User: The target is the Flavodoxin-like domain-containing protein from Acidobacteriota bacterium, and the binder is a small designed protein.

Target sequence: MAAHILQVAYYDTLQEIRAKMLEAAGYQVTSVLGNDNAMGLNGAVIATADLVVVGFSTPHSVRAAMVHWFKAHYPKIPVVALQFYGWEKFAEADVATLSEDPTIWLAEIASILKS
Starting binder sequence: MSEEDLFEYAKDHPDEEFVDAFAILYDPGMSPEERFDGMERLLSRMIKYLERRGMDSLARKLRRILRRIRRFR

Backbone model:
């Protein structure tokens, strides 16, 4: 049974590429573009997610609000926030990791899912 | 091209992938040059990763974006 990852992305090309990387790593991926679409997903679909990835390609406040919303409504689902810059803070995320090295952020996801 | 020029260009050319990528990464604490350098580094590393995994069609999509970014420098 493949782990289910919900990714919230903000740019079509990065959404596609990240989904393909996650699928190649063996995950089932549900992708949604933007916070409004994420919050509008069927709650039963969100509840099946084993992990949420929040993409980096939008202003920080938008990403932080997405993290906050997931932790408030689905606190048992771990949230990984991808950083464009290493100094970006995501106090409510379970993990914040740089987006530039897929080997690293894929390893972080795998680590969370094994625990 | 200044950051303000790029955002104004984006409003007039909403279908250009390059403009969307740059408008998204705006941060008032970071210079336009730092954003160009950061995006170039990110795309280059992602392209290398994709090529090592044999995902060449995805790598080509990112190479198109990288080429457009370089033309604005």

The structures and the effects of mutations here are all computed, the effects from scores of the modelled interface; no experiment has tested them. The starting design is the current lead. What happens with E34P/L50G, both in the binder's helix 3?

Expert: The pair is predicted to be strongly deleterious, so the current lead stays. In the lead, Glu34 only grazes the target's Tyr85, while Leu50 packs against the target's Ile17 and Met21. With both mutations, the model no longer settles on a trustworthy placement for the binder, so there are no new contacts to read. Proline and glycine both tend to weaken helices, which may contribute, but the pair can't be split.

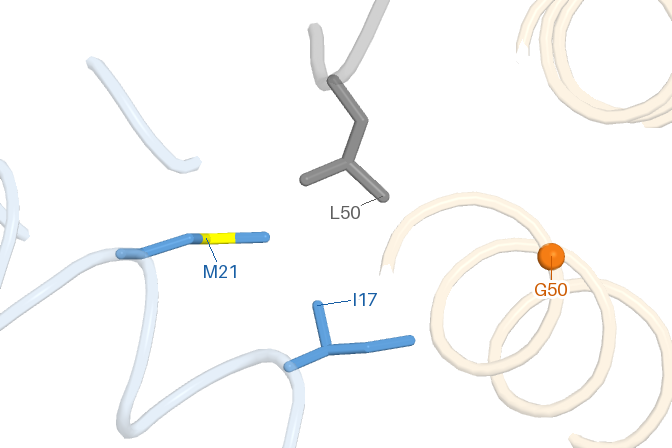
L50G in the binder, with the variant laid onto the earlier design's pose, near target residues Ile17 and Met21; the old side chain is gray, the new one orange and the target's residues blue. Only one of the repeated predictions is pictured each time, with dashes for its possible hydrogen bonds; a bond that most other predictions lack is treated as absent in the text.

User: What about E34R/L50A, which puts more helix-friendly residues at the same two positions?

Expert: This candidate also falls far behind in the prediction, and the lead is unchanged. Again the binder has no dependable modelled placement. Alanine suits a helix but is much smaller than leucine, so lost greasy bulk facing Ile17 and Met21 is a plausible cause. Arg34 arrives at the same time, however, and could share the blame.

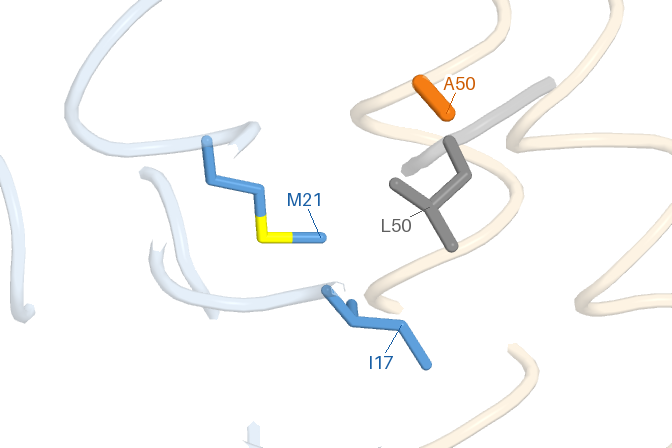
L50A in the binder, near target residues Ile17 and Met21.

User: Next is F18D/E34Q. Phe18 is in helix 2, and position 34 is now glutamine. How does that pair do?

Expert: It is predicted to be neutral, so it isn't carried forward. Phe18 hardly meets the target's Tyr11 in the lead. Asp18 packs on Tyr11 and hydrogen-bonds to it through both its backbone and its side chain, but it also brings a negative charge close to the target's Asp12. Gln34 keeps the same faint touch on Tyr85. Elsewhere, binder Tyr49 gains packing on the target's Leu106, while Glu17 loses its backbone hydrogen bond to Tyr11, Ile24 its packing on Ser57, and Leu58 its packing on Glu16. The gains and losses seem to offset each other.

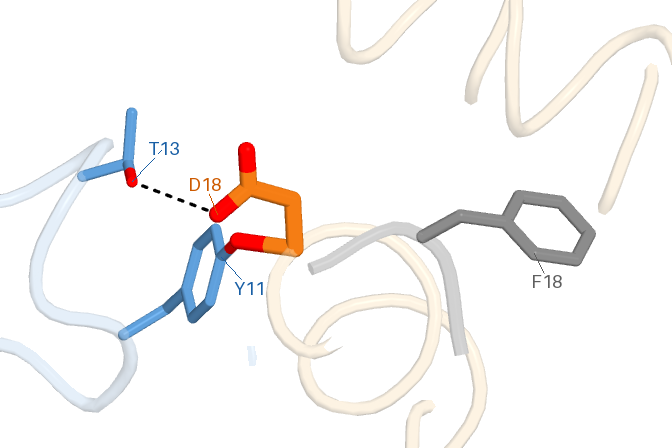
F18D in the binder, near target residues Tyr11 and Thr13.

User: And E16I, also in helix 2?

Expert: By the model, it leaves the likelihood of binding about where it was, and the lead stays. Neither Glu16 nor Ile16 makes a steady contact with the target, which probably explains the small effect. Two neighbouring contacts do disappear: binder Asp20 on the target's Tyr11, and binder Leu58 on the target's Glu16.

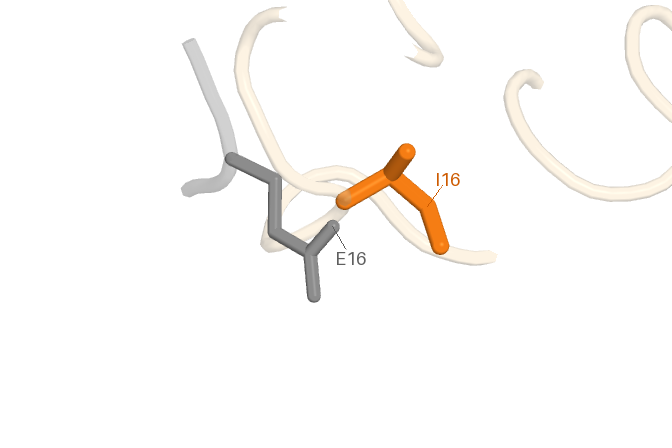
E16I in the binder, with the old binder laid onto the new pose; no target residue is close enough to be drawn.

User: What does R45A do in helix 3?

Expert: It is predicted to be deleterious, and Arg45 is kept. Arg45 packs on the target's Glu100 and forms a salt bridge with it. Ala45 still packs there but has no charge to pair with the glutamate, and that loss is the likely reason. Binder Ile65 also loses its packing on Tyr11, although Tyr49 gains Leu106.

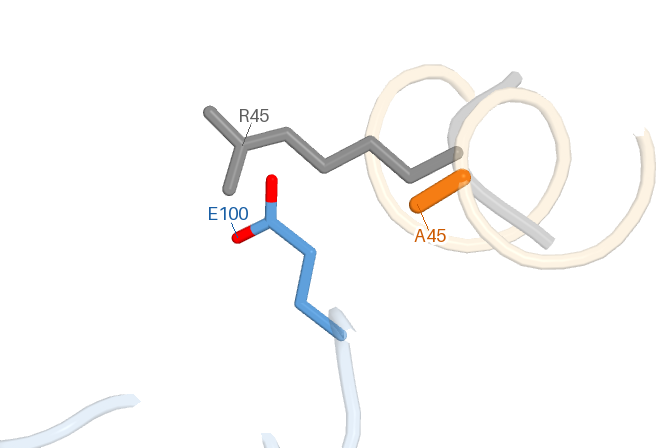
R45A in the binder, near target residue Glu100.

User: How about E17L/Y49M, one mutation in helix 2 and one in helix 3?

Expert: This candidate is much less likely to bind, by the model, and is dropped. In the lead, Glu17 makes a backbone hydrogen bond to the target's Tyr11, and Tyr49 packs on Met21 and Pro102. With both changed, the binder's placement becomes unreliable. Methionine gives up an aromatic ring at position 49, but nothing here shows which mutation does the harm.

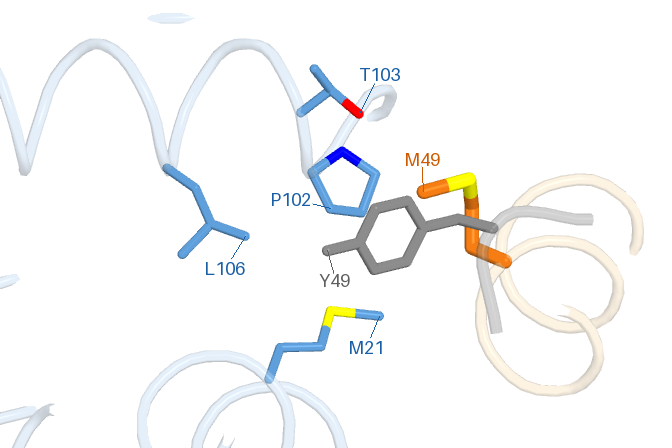
Y49M in the binder, near target residues Met21, Pro102, Thr103 and Leu106.

User: What about D27V/L42H, with position 27 in a loop and position 42 in helix 3?

Expert: The prediction is neutral, so the lead doesn't change. Asp27 packs on the target's Trp87; Val27 does too, and adds Tyr85. Leu42 packs on Phe56, Phe84 and Glu100, and His42 keeps all of these while reaching Ser99. Ile24 loses its contact with Ser57. With most of the packing preserved, little change is unsurprising.

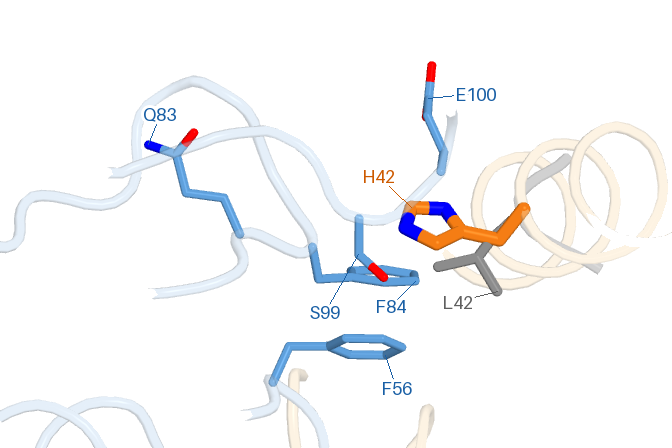
L42H in the binder, near target residues Phe56, Gln83, Phe84, Ser99 and Glu100.

User: Now E17I, this time with nothing else changed?

Expert: It comes out behind in the prediction and isn't kept. Ile17 packs on the target's Tyr11 in place of Glu17's backbone hydrogen bond to it, and binder Ile65 lets go of Tyr11. The lost hydrogen bond is not a sufficient explanation, because F18D/E34Q loses it too and is predicted to be neutral. The contacts leave the cause open.

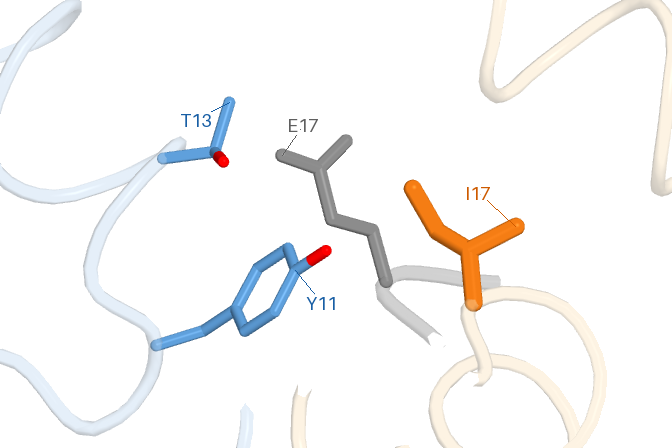
E17I in the binder, near target residues Tyr11 and Thr13.

User: What if position 17 keeps its charge but gets shorter, in P14I/E17D? Position 14 is in helix 1.

Expert: The pair is predicted to be beneficial and becomes the current lead. Position 14 has no steady target contact before or after, and Asp17 only brushes Tyr11, without the backbone hydrogen bond. The gains are nearby: binder Phe18 now packs on Tyr11, and Phe22 on the target's Leu14 and Phe56. Asp20 and Ile65 lose Tyr11, and Ile24 loses Ser57. Better aromatic packing from helix 2 may be what helps, but the credit can't be divided between the two mutations.

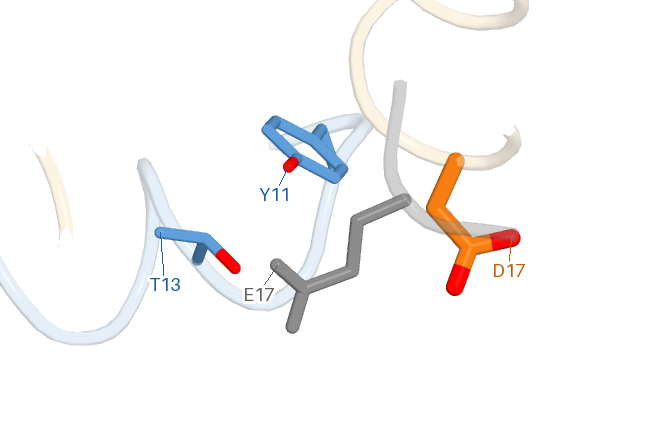
E17D in the binder, near target residues Tyr11 and Thr13.

User: On that new lead, what does D15M do, in the loop just before helix 2?

Expert: It is predicted to be strongly deleterious, so Asp15 stays. Asp15 itself has only a slight touch on Tyr11, which Met15 loses. The wider change is in helix 2: Phe18 and Ala21 no longer pack on Tyr11, nor Phe22 on Leu14. The damage therefore probably comes through a shift in those neighbours more than through position 15's own contact.

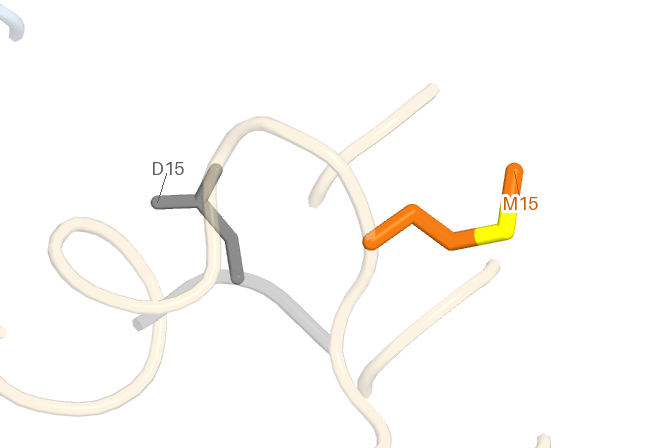
D15M in the binder, with the old binder laid onto the new pose; no target residue is close enough to be drawn.

User: What about more bulk, with A21L/I24W? Position 21 is in helix 2 and position 24 in the loop after it.

Expert: This candidate comes out behind, and the lead holds. Leu21 still packs on Tyr11, as Ala21 does. Trp24 spreads from Thr58 and Pro59 onto Phe56, Ser57 and Phe84 as well. Binder Met39 gains Phe84 and Ile65 gains Tyr11, yet Phe22 loses Leu14, Phe56 and Phe84. The added bulk may be crowding Phe22 out, though this pair doesn't show which residue is responsible.

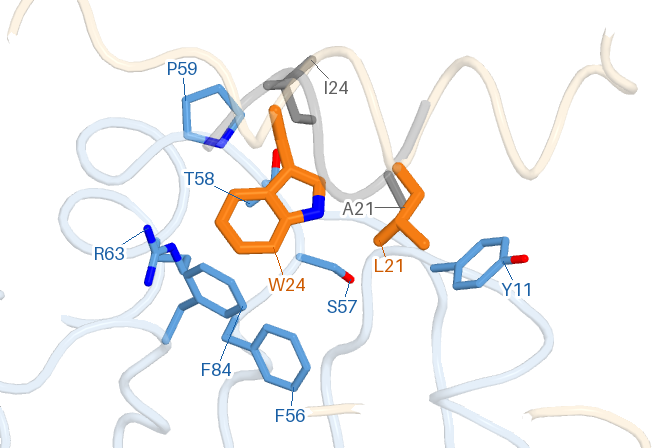
A21L/I24W in the binder, near target residues Tyr11, Phe56, Ser57, Thr58, Pro59, Arg63 and Phe84.

User: Then what does A21I do by itself?

Expert: It is predicted to be deleterious too, and Ala21 is retained. Ile21 keeps the packing on Tyr11, and Ile24 gains Ser57, but Phe22 again loses Leu14, Phe56 and Phe84. So a larger residue at 21 is enough to go with that loss, which suggests that alanine's small size leaves Phe22 the room it needs.

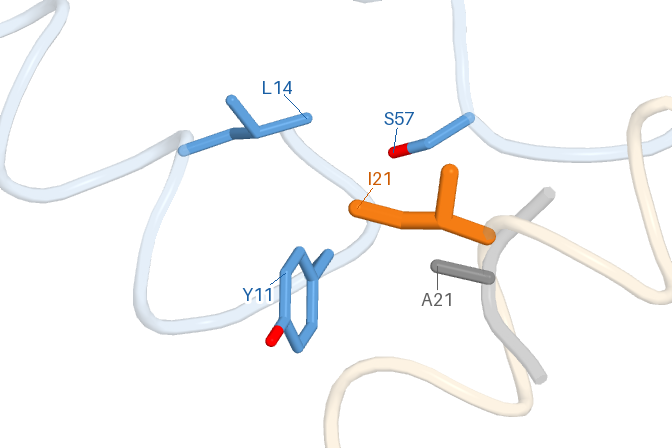
A21I in the binder, near target residues Tyr11, Leu14 and Ser57.

User: Back in helix 3, how does L42F fare?

Expert: It comes out ahead in the prediction, and Phe42 joins the current lead. Leu42 already packs on Phe56, Phe84, Ser99 and Glu100; Phe42 holds these and adds the target's Leu14. Binder Met46 trades Leu14 and Ile17 for Pro102, and Tyr49 loses Leu106. A larger aromatic side chain probably fills this greasy patch better.

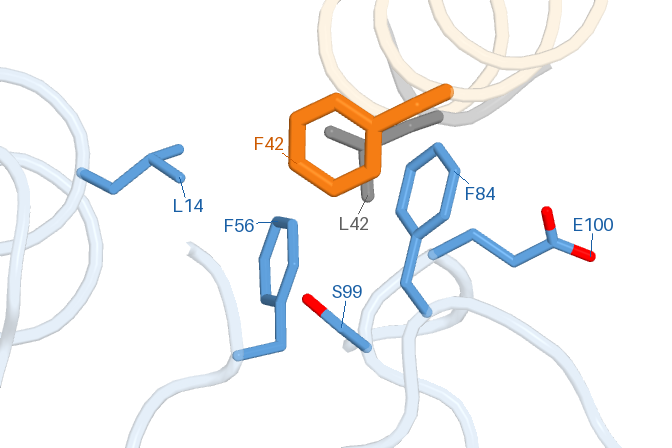
L42F in the binder, near target residues Leu14, Phe56, Phe84, Ser99 and Glu100.

User: What about L58K in helix 4, which could pair with an acidic residue?

Expert: It does form that pair, a salt bridge with the target's Glu16, but it is predicted to be strongly deleterious and is rejected. Leu58 packs on Glu16, Ile17 and Lys20; Lys58 keeps Ile17 and loses the packing on Lys20. Putting a charge where a greasy side chain sat, with the target's own lysine nearby, likely costs more than the salt bridge returns.

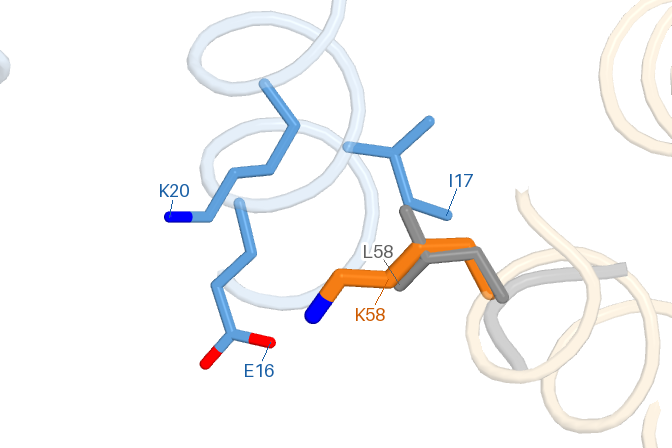
L58K in the binder, near target residues Glu16, Ile17 and Lys20.

User: Next, Y26V/G38K: a loop position, and one in helix 3.

Expert: The pair is predicted to be strongly beneficial, and both mutations enter the current lead. Tyr26 has no steady target contact, and Val26 just touches Tyr85 and Trp87. Gly38 barely meets Phe84, whereas Lys38 packs on Phe84 and Tyr85, hydrogen-bonds through its side chain to Phe84's backbone, and forms a salt bridge with Glu100. In the loop, Leu25 gains a backbone hydrogen bond to Tyr85, and Asp27 gains packing on Tyr85 and a hydrogen bond to Trp87. Lysine's positive charge suits Glu100, but Val26 may also contribute.

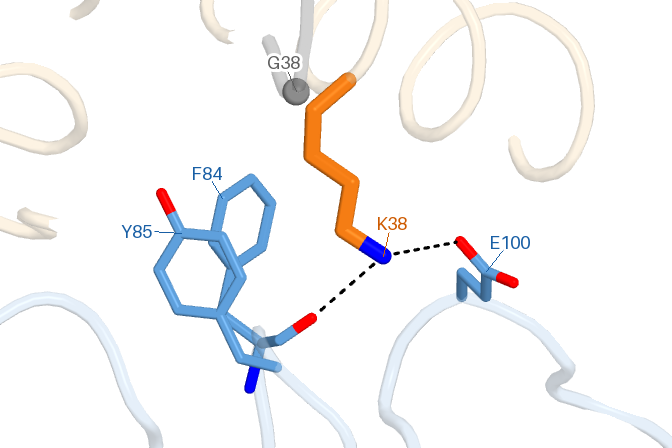
G38K in the binder, near target residues Phe84, Tyr85 and Glu100.

User: And P28Y/M46S, again one in the loop and one in helix 3?

Expert: It is less likely to bind, by the model, so the lead stands. Pro28 has no steady contact, while Tyr28 hydrogen-bonds to the target's Arg63 and Glu88 and packs on Phe84, Tyr85, Trp87 and Glu88. Met46 packs on Ile17, Met21 and Pro102; Ser46 scarcely reaches them. In helix 2, Asp17 now packs on Tyr11 and hydrogen-bonds to Asp12's backbone, with their like charges close, while Phe18 and Phe22 lose Tyr11 and Phe22 loses Leu14. The lost greasy packing may outweigh Tyr28's gains, but the two mutations aren't separated.

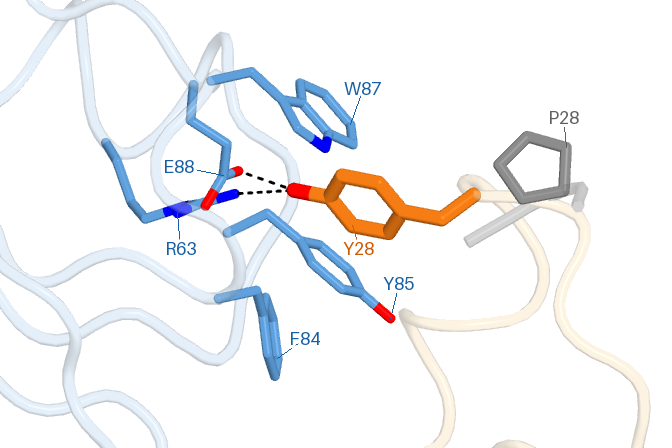
P28Y in the binder, with the old binder laid onto the new pose, near target residues Arg63, Phe84, Tyr85, Trp87 and Glu88.

User: Which design is the overall best, then?

Expert: It is the lead carrying P14I/E17D, L42F and Y26V/G38K, predicted to be far better than the starting design.

Final binder sequence: MSEEDLFEYAKDHIDEDFVDAFAILVDPGMSPEERFDKMERFLSRMIKYLERRGMDSLARKLRRILRRIRRFR

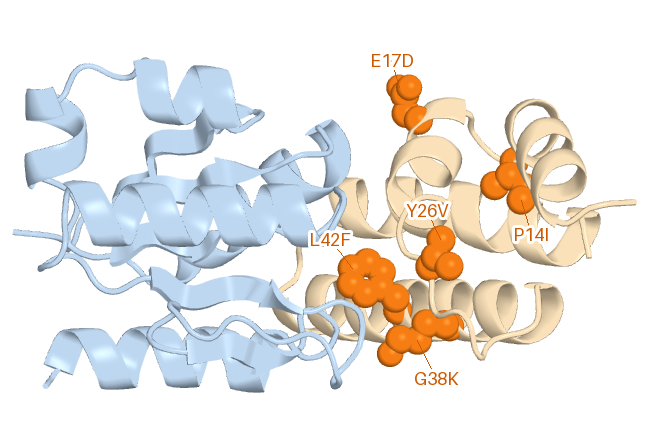
The whole final complex, with the target pale blue, the binder pale orange and the side chains that differ from the start shown as orange spheres.

User: So what does this target want from a binder?

Expert: The predictions favor a greasy core with positive charge beside it. In helix 3, position 42 favors a large aromatic: Phe42 beats leucine against Leu14, Phe56 and Phe84. Leu50 and Met46 supply greasy packing on Ile17 and Met21, and Tyr49 covers Met21 and Pro102. Replacements at these three positions do badly, but always alongside another mutation, so their individual importance is less certain. In helix 4, Leu58 should stay greasy, since lysine fails there even with a salt bridge.

Near the target's Glu100, positive side chains fit. Arg45 has the clearest support, Arg41 makes the same kind of salt bridge but is untested, and Lys38 looks promising, though it arrives with Val26.

In helix 2, Phe18 and Phe22 pack around Tyr11, with Phe22 also reaching Leu14, Phe56 and Phe84. Position 21 should stay small to leave Phe22 its place. Asp15 is worth keeping despite its faint contact, and isoleucine is best avoided at 17, where aspartate does well in company with Ile14.

The broader lesson is that a new contact is not automatically a gain: Trp24, Lys58 and Tyr28 all add interactions in candidates that still come out behind. Check what the neighbours lose as well.